# Side-chain choices in an antibody against spermine/spermidine acetyltransferase

The target was a spermine/spermidine acetyltransferase from Vibrionaceae, an enzyme that acetylates polyamines. The binder was an antibody Fv, numbered sequentially along each chain.

Target sequence: MSLELRKINQHNFYEICQLKVAPHQRNLVDTNALSLAEANFMPCAWFKGVYLENVPIGFILINADPERLSLWRLMIDSSRQNKGYGREAIRLLKSELVKEFCVSELYTSVVPGPDSPIDFYISCGFQRTGEWVEGREIELSVSLVA

Starting design: VH: QVQLQESGPGLVKPSETLSLTCTVSGFSVSEYYVHWVRQAPGKGLEWLGVMDSEGSTNYNTPFTSRLTISVDTSKNQFSLKLSSVTAADTAVYYCARRSSTGLAHWGQGTLVTVSS VL: EIVLTQSPDFQSVTPKEKVTITCRASQSVYKDLHWYQQKPDQSPKLLIKHASTLLSGIPSRFSGSGSGTDFTLTINSLEAEDAATYYCQQKYGDPLTFGQGTKLEIK

This is the structural model for those sequences.
Amino acid sequence: MSLELRKINQHNFYEICQLKVAPHQRNLVDTNALSLAEANFMPCAWFKGVYLENVPIGFILINADPERLSLWRLMIDSSRQNKGYGREAIRLLKSELVKEFCVSELYTSVVPGPDSPIDFYISCGFQRTGEWVEGREIELSVSLVA
Amino acid sequence: QVQLQESGPGLVKPSETLSLTCTVSGFSVSEYYVHWVRQAPGKGLEWLGVMDSEGSTNYNTPFTSRLTISVDTSKNQFSLKLSSVTAADTAVYYCARRSSTGLAHWGQGTLVTVSS
Amino acid sequence: EIVLTQSPDFQSVTPKEKVTITCRASQSVYKDLHWYQQKPDQSPKLLIKHASTLLSGIPSRFSGSGSGTDFTLTINSLEAEDAATYYCQQKYGDPLTFGQGTKLEIK
Repeated sequence: MSLELRKINQHNFYEICQLKVAPHQRNLVDTNALSLAEANFMPCAWFKGVYLENVPIGFILINADPERLSLWRLMIDSSRQNKGYGREAIRLLKSELVKEFCVSELYTSVVPGPDSPIDFYISCGFQRTGEWVEGREIELSVSLVA
Repeated sequence: QVQLQESGPGLVKPSETLSLTCTVSGFSVSEYYVHWVRQAPGKGLEWLGVMDSEGSTNYNTPFTSRLTISVDTSKNQFSLKLSSVTAADTAVYYCARRSSTGLAHWGQGTLVTVSS
Repeated sequence: EIVLTQSPDFQSVTPKEKVTITCRASQSVYKDLHWYQQKPDQSPKLLIKHASTLLSGIPSRFSGSGSGTDFTLTINSLEAEDAATYYCQQKYGDPLTFGQGTKLEIK
């Protein structure tokens, strides 16, 4: 099994946009098309396609503020979920971010509830920071130091 | 409501292993990590390290060969072991939990003296 | 490693006066700089996070300022209970580091 993160460009953006989360997740995760459109208006967007042996299976969007890196989107296509690819994508992401940025942590936030991905992020090494984002999302972070 | 408390022997002989436990309440050790910090008498604060939920450790460089941090989720406890101690390891040892990137919750500290 | 250097190491102070303590980082930490108070025989207490945000319950006479490499903790009207050692701390870079401390004593 060999995952890699690839730049998204004019040759692969369409196939990234065809990836879908499960129907019950669609209110929790923006489509990749919307996320790519949003990235054009972010000052510090950093985004990649997740590939398994030349096949696109996921997407990552980072707000790469040099003061504070934030994971805004992580999705794995519904046909590829629950196979450990999300966890492996996070491990690979951490390795790439530590090479490119001078910050020690990656942040994210999650809405609590029965379908919350909080346990997934904790299993990837994230911890609660003790803060809330906009009063409704639990803030998490993970160390980038290796 | 968040509370941390360090415990362990107050006296350790040179070359032996210093072993401490941090017992916590008001939060789950599976969701938050506890940092270890020490302070030699009359000196400043020195960060020792932390462990993440994957079991990966982040130790301050001088301690990488001697320090072991572990967690016991069933007991809601963190543990610290420092091997091959010398008099230079005499200090008050603290466990602390973060808020943001600061350490907002501290135990009372426990003095460990290394003496022959 | 990001070294934090505080100034002064020690200061003898008079109640009701303004006190200023500085912390200089060896490289930019943006606003990832925190201040602690430690009284004798007590644990450190977080006063200020992110350079300037007072924690709940901290008296308003304390304030923090700065970004990048140069940071200041100010006590605008010193009270006797403020006699303590003060530390700055960063976690922008690894490892987490503290400044060497600034001890304030009452004249």

The site on the target ran from the end of a helix at I122–C124 through the G125–G130 loop. It also took in the strand residues E105, Y107, E131 and S141, and the loops around P66–R68 and V103–S104. All structures were predicted, and every effect came from comparing modelled interfaces rather than from measurement.

## 1. Light-chain Y92F

Computed binding went down from the starting design with light-chain Y92F. The tyrosine had rested against target C102 and V103 and hydrogen-bonded to the backbone of target P66. Phenylalanine kept the ring but lacked the hydroxyl, which suggested that the bond mattered, although the candidate could not be placed reliably on the target.

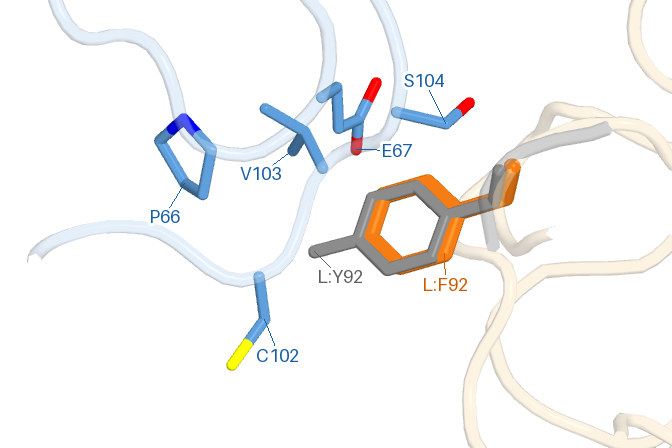
Light-chain Y92F is shown with the old side chain in gray, the new one in orange, and target P66, E67 and C102–S104 in blue. Each close-up shows one of several predicted models, with close polar atoms joined by dashes; the text counts only contacts that most of the models share.

## 2. Heavy-chain S53Y/E54F

Heavy-chain S53Y/E54F lowered computed binding. S53 had hydrogen-bonded to the backbone of target I122, while E54 lay against target C124 and G125. Two aromatic rings may have crowded the end of the helix, but the modelled complex was too uncertain to show this.

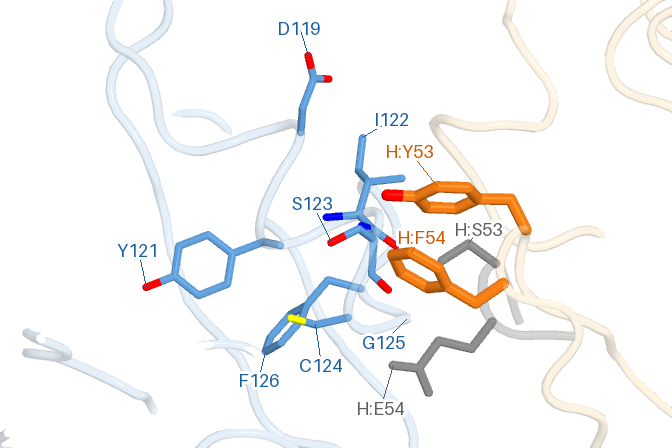
Heavy-chain S53Y/E54F is overlaid on the earlier pose beside target I122–F126.

## 3. Heavy-chain S99T / light-chain D94I

With heavy-chain S99T and light-chain D94I, computed binding fell. The serine had hydrogen-bonded to target E131, and the aspartate had touched target V145. Both replacements branched close to the backbone, which could have strained their loops. No dependable pose emerged, and neither substitution could be singled out.

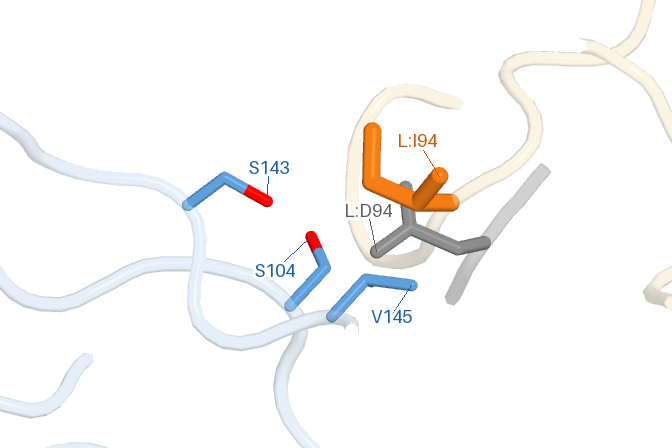
Light-chain D94I is overlaid on the earlier pose near target S104, S143 and V145.

## 4. Light-chain Y30W/K49H

Light-chain Y30W/K49H sent computed binding down. Y30 had lain against target P66 and E67, and the framework residue K49 had formed a salt bridge with target E131. Histidine, shorter and mostly neutral, probably could not sustain that bridge, and tryptophan needed more room. The new contacts remained uncertain, and the starting design was still the current lead.

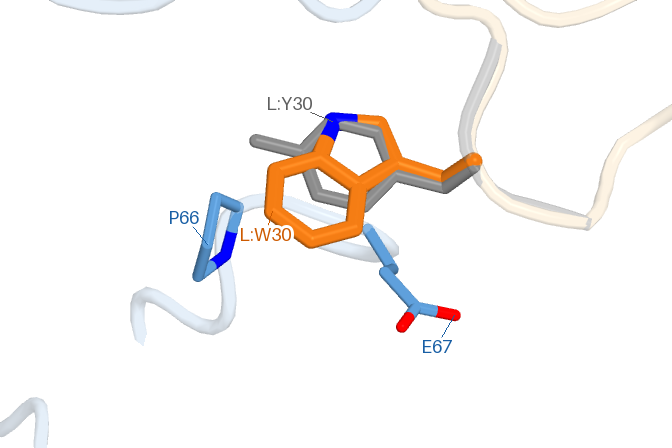
Light-chain Y30W is superimposed on the earlier pose next to target P66 and E67.

## 5. Light-chain Y92R

Computed binding went up with light-chain Y92R. Arginine gave up the tyrosine's packing against target C102 and V103, but retained hydrogen bonding to target S104 and the P66 backbone. It also lay along target E67 and bonded to its backbone. A long, positive hydrogen-bond donor plausibly suited the carbonyls and glutamate of this loop.

Elsewhere, heavy-chain Y33 lost its bond to target G125, heavy-chain E54 its contact with target C124, and light-chain D94 its contact with target V145. The candidate nevertheless became the current lead.

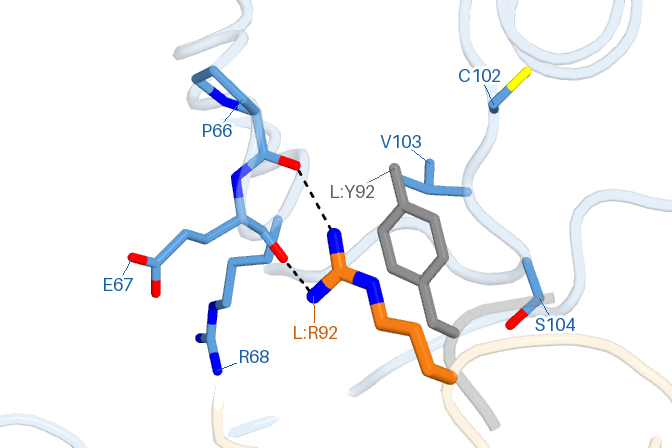
Light-chain Y92R is shown with target P66–R68 and C102–S104.

## 6. Heavy-chain R98Y/S100Y

Heavy-chain R98Y/S100Y brought computed binding down sharply. In the starting design, R98 had formed a salt bridge with target E105 and a hydrogen bond with target S141, while S100 paired backbone to backbone with target T129. Lost charge, added bulk or both could have been responsible, but there was no trustworthy pose to distinguish them.

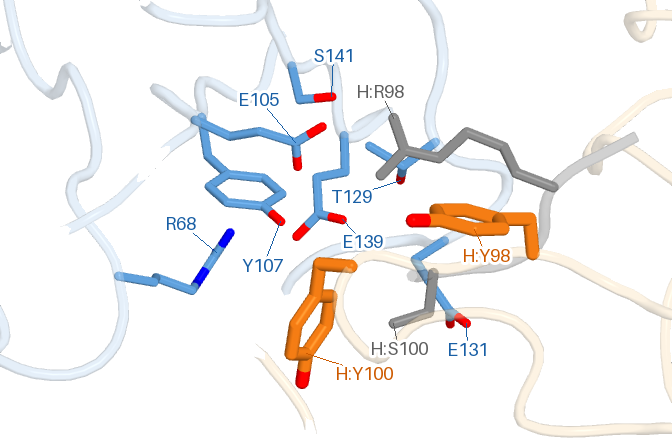
Heavy-chain R98Y/S100Y appears with target E105, Y107, T129, E131 and S141.

## 7. Heavy-chain S100D / light-chain R92Y

A large drop in computed binding followed heavy-chain S100D with light-chain R92Y. Restoring tyrosine removed the arginine that had bonded to the backbone of target P66 and E67. Aspartate put a negative charge where serine had touched target E131, so repulsion may have added to the cost. The candidate's own placement was unresolved.

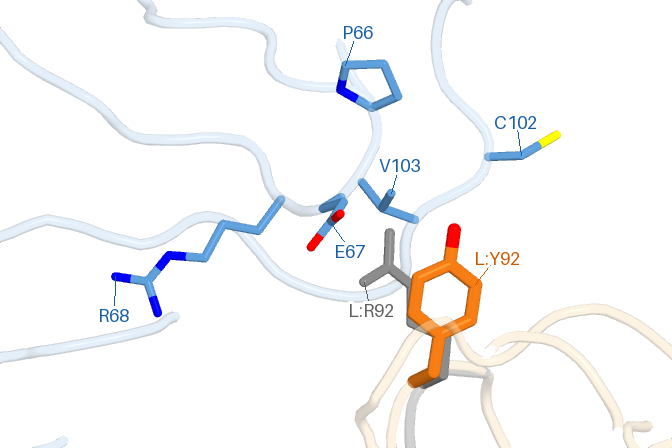
Light-chain R92Y is laid onto the earlier pose near target P66–R68, C102 and V103.

## 8. Heavy-chain E31R

Computed binding fell steeply with heavy-chain E31R. The glutamate had packed against target I122 and R128, holding the latter through a salt bridge and a backbone hydrogen bond. Reversing the charge likely turned attraction to R128 into repulsion, though the prediction offered no reliable view of the new side chain.

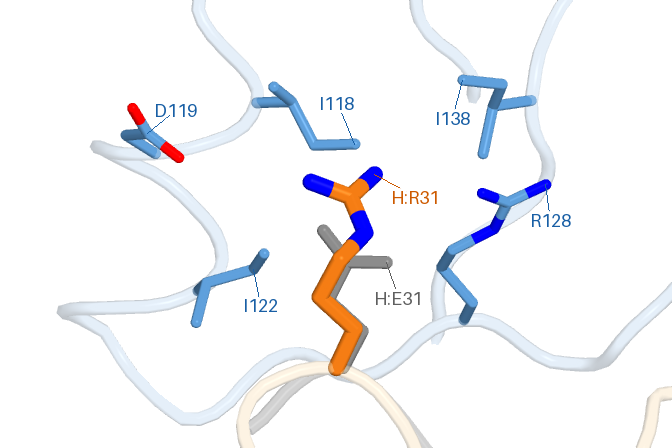
Heavy-chain E31R is overlaid on the earlier pose beside target D119, I122 and R128.

## 9. Heavy-chain E31Y

Heavy-chain E31Y took computed binding down. Tyrosine preserved the packing against target I122 and R128 and the backbone bond to R128, and it added a hydrogen bond to target D119. That bond apparently did not repay the lost salt bridge. The order at this position fitted an electrostatic explanation: negative did best, neutral worse and positive much worse.

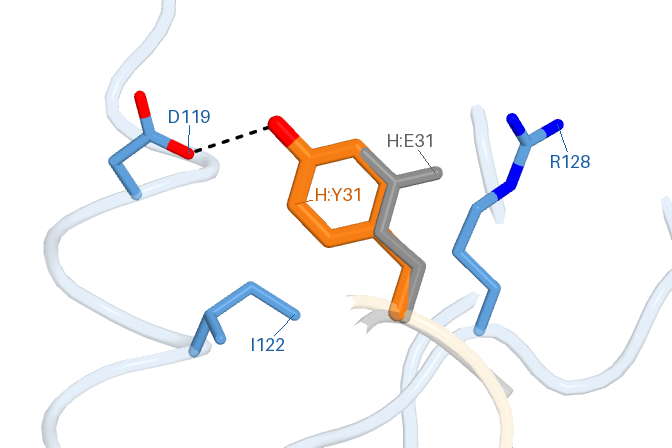
Heavy-chain E31Y is drawn with target D119, I122 and R128.

## 10. Heavy-chain Y32F/S53L

Under heavy-chain Y32F/S53L, computed binding declined. F32 still lay against target R128 and G130 but lacked the tyrosine's hydrogen bond to R128. S53 had only grazed target G125 and Q127, and leucine merely brushed target I122. The pair thus gave up a polar contact for little new packing, though their separate effects were unknown.

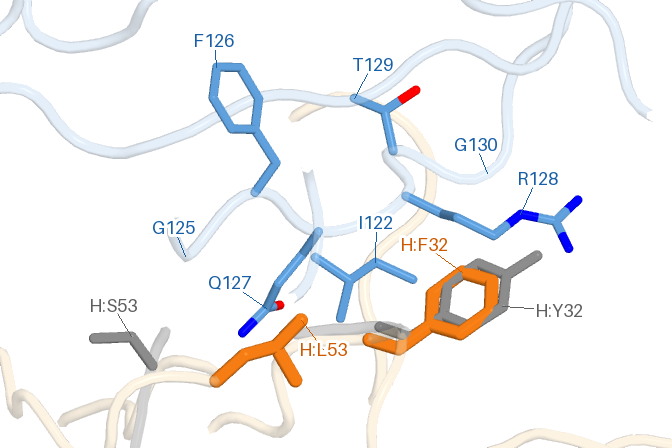
Heavy-chain Y32F/S53L is shown along target I122 and G125–G130.

## 11. Heavy-chain Y33Q / light-chain D94S

Computed binding rose sharply with heavy-chain Y33Q and light-chain D94S. Y33 had packed against target Q127 and bonded to it through its own backbone, whereas glutamine made only glancing contact with target E105 and Q127. D94 had scarcely reached target S104, and serine had no consistent partner. These local contacts did not explain the gain.

Elsewhere, the heavy-chain Y32 backbone gained a bond to target Q127, heavy-chain S53 settled against Q127, and heavy-chain E54 formed a salt bridge with target K94. Heavy-chain E31 lost its contact with target I122, and heavy-chain S99 its bond to target E131. The loops may therefore have reseated. Both substitutions joined light-chain R92 in the current lead.

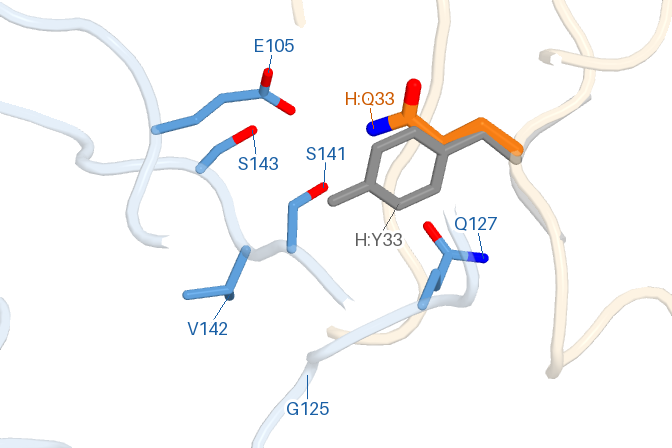
Heavy-chain Y33Q appears near target E105, G125, Q127 and S141–S143.

## 12. Heavy-chain R98M / light-chain Y30K

Heavy-chain R98M with light-chain Y30K drove computed binding far down. R98 had bridged to target E105, hydrogen-bonded to target Y107 and S141, and rested on target T129. Methionine offered length without the charge or donor groups, while lysine removed the ring that had touched target E67. Either loss could have mattered, and the complex was not modelled with confidence.

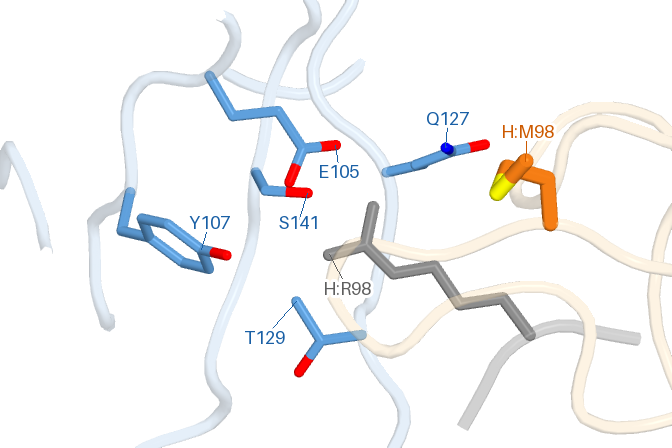
Heavy-chain R98M is drawn among target E105, Y107, Q127, T129 and S141.

## 13. Heavy-chain Y32F/E54V

Heavy-chain Y32F/E54V raised computed binding. F32 lost the hydrogen bond to target R128 but kept its packing there and its backbone bond to target Q127. Valine gave up the salt bridge with target K94 and sat against target S123 and G125 instead of C124 and G125. Next to it, heavy-chain S53 regained its bond to the backbone of target I122.

A compact side chain may have fitted the helix end better. However, Y32F had also appeared in candidate 10, with another partner and background, and neither substitution was tested alone. Both were carried into the current lead.

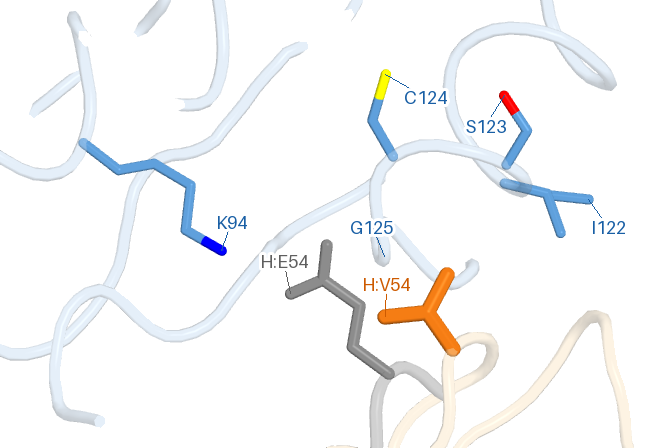
Heavy-chain E54V is shown beside target K94 and I122–G125.

## 14. Heavy-chain R98E / light-chain Y30P

Computed binding dropped heavily with heavy-chain R98E and light-chain Y30P. Glutamate put a negative charge where arginine had paired with target E105. Proline removed the ring lying against target P66 and E67 and may have distorted its own loop. Without a credible pose, repulsion and lost packing both remained inferences.

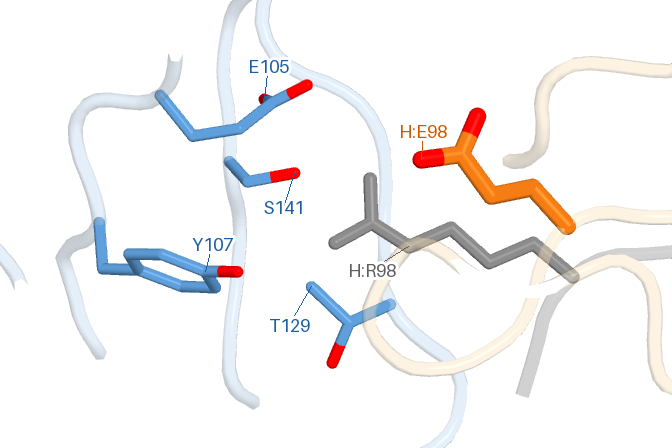
Heavy-chain R98E appears with target E105, Y107, T129 and S141.

## The final design and what the target wanted

Candidate 13 was the best overall, with computed binding far above that of the start and a confidently predicted interface. It carried heavy-chain Y32F/Y33Q/E54V and light-chain Y92R/D94S.

Final design: VH: QVQLQESGPGLVKPSETLSLTCTVSGFSVSEFQVHWVRQAPGKGLEWLGVMDSVGSTNYNTPFTSRLTISVDTSKNQFSLKLSSVTAADTAVYYCARRSSTGLAHWGQGTLVTVSS VL: EIVLTQSPDFQSVTPKEKVTITCRASQSVYKDLHWYQQKPDQSPKLLIKHASTLLSGIPSRFSGSGSGTDFTLTINSLEAEDAATYYCQQKRGSPLTFGQGTKLEIK

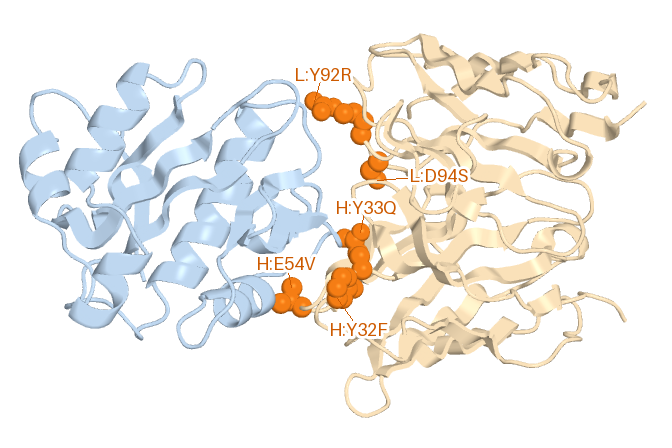
The final complex is shown with the target in pale blue, the binder in pale orange, and side chains that differ from the start as orange spheres.

The predictions favored positive side chains facing the target's glutamates: heavy-chain R98 and light-chain K91 at E105, light-chain K49 at E131, and light-chain R92 at the P66–E67 loop, where it donated hydrogen bonds to the backbone. Of these, only position 92 was varied alone, and K91 was never changed. Glutamate was preferred at heavy-chain 31, beside target R128, although the final model showed packing and a backbone bond there without the salt bridge.

Along target Q127–T129, the heavy chain relied largely on backbone hydrogen bonds from positions 29–32 and 100. The favored combination had small serines at heavy-chain 53 and 100 and light-chain 94, glutamine at heavy-chain 33, valine at heavy-chain 54, and aromatic rings at heavy-chain 32 and light-chain 30. The predictions disfavored arginine or tyrosine at heavy-chain 31, phenylalanine at light-chain 92, and every combination that replaced heavy-chain R98 or put a bulky residue at heavy-chain 53 or 100.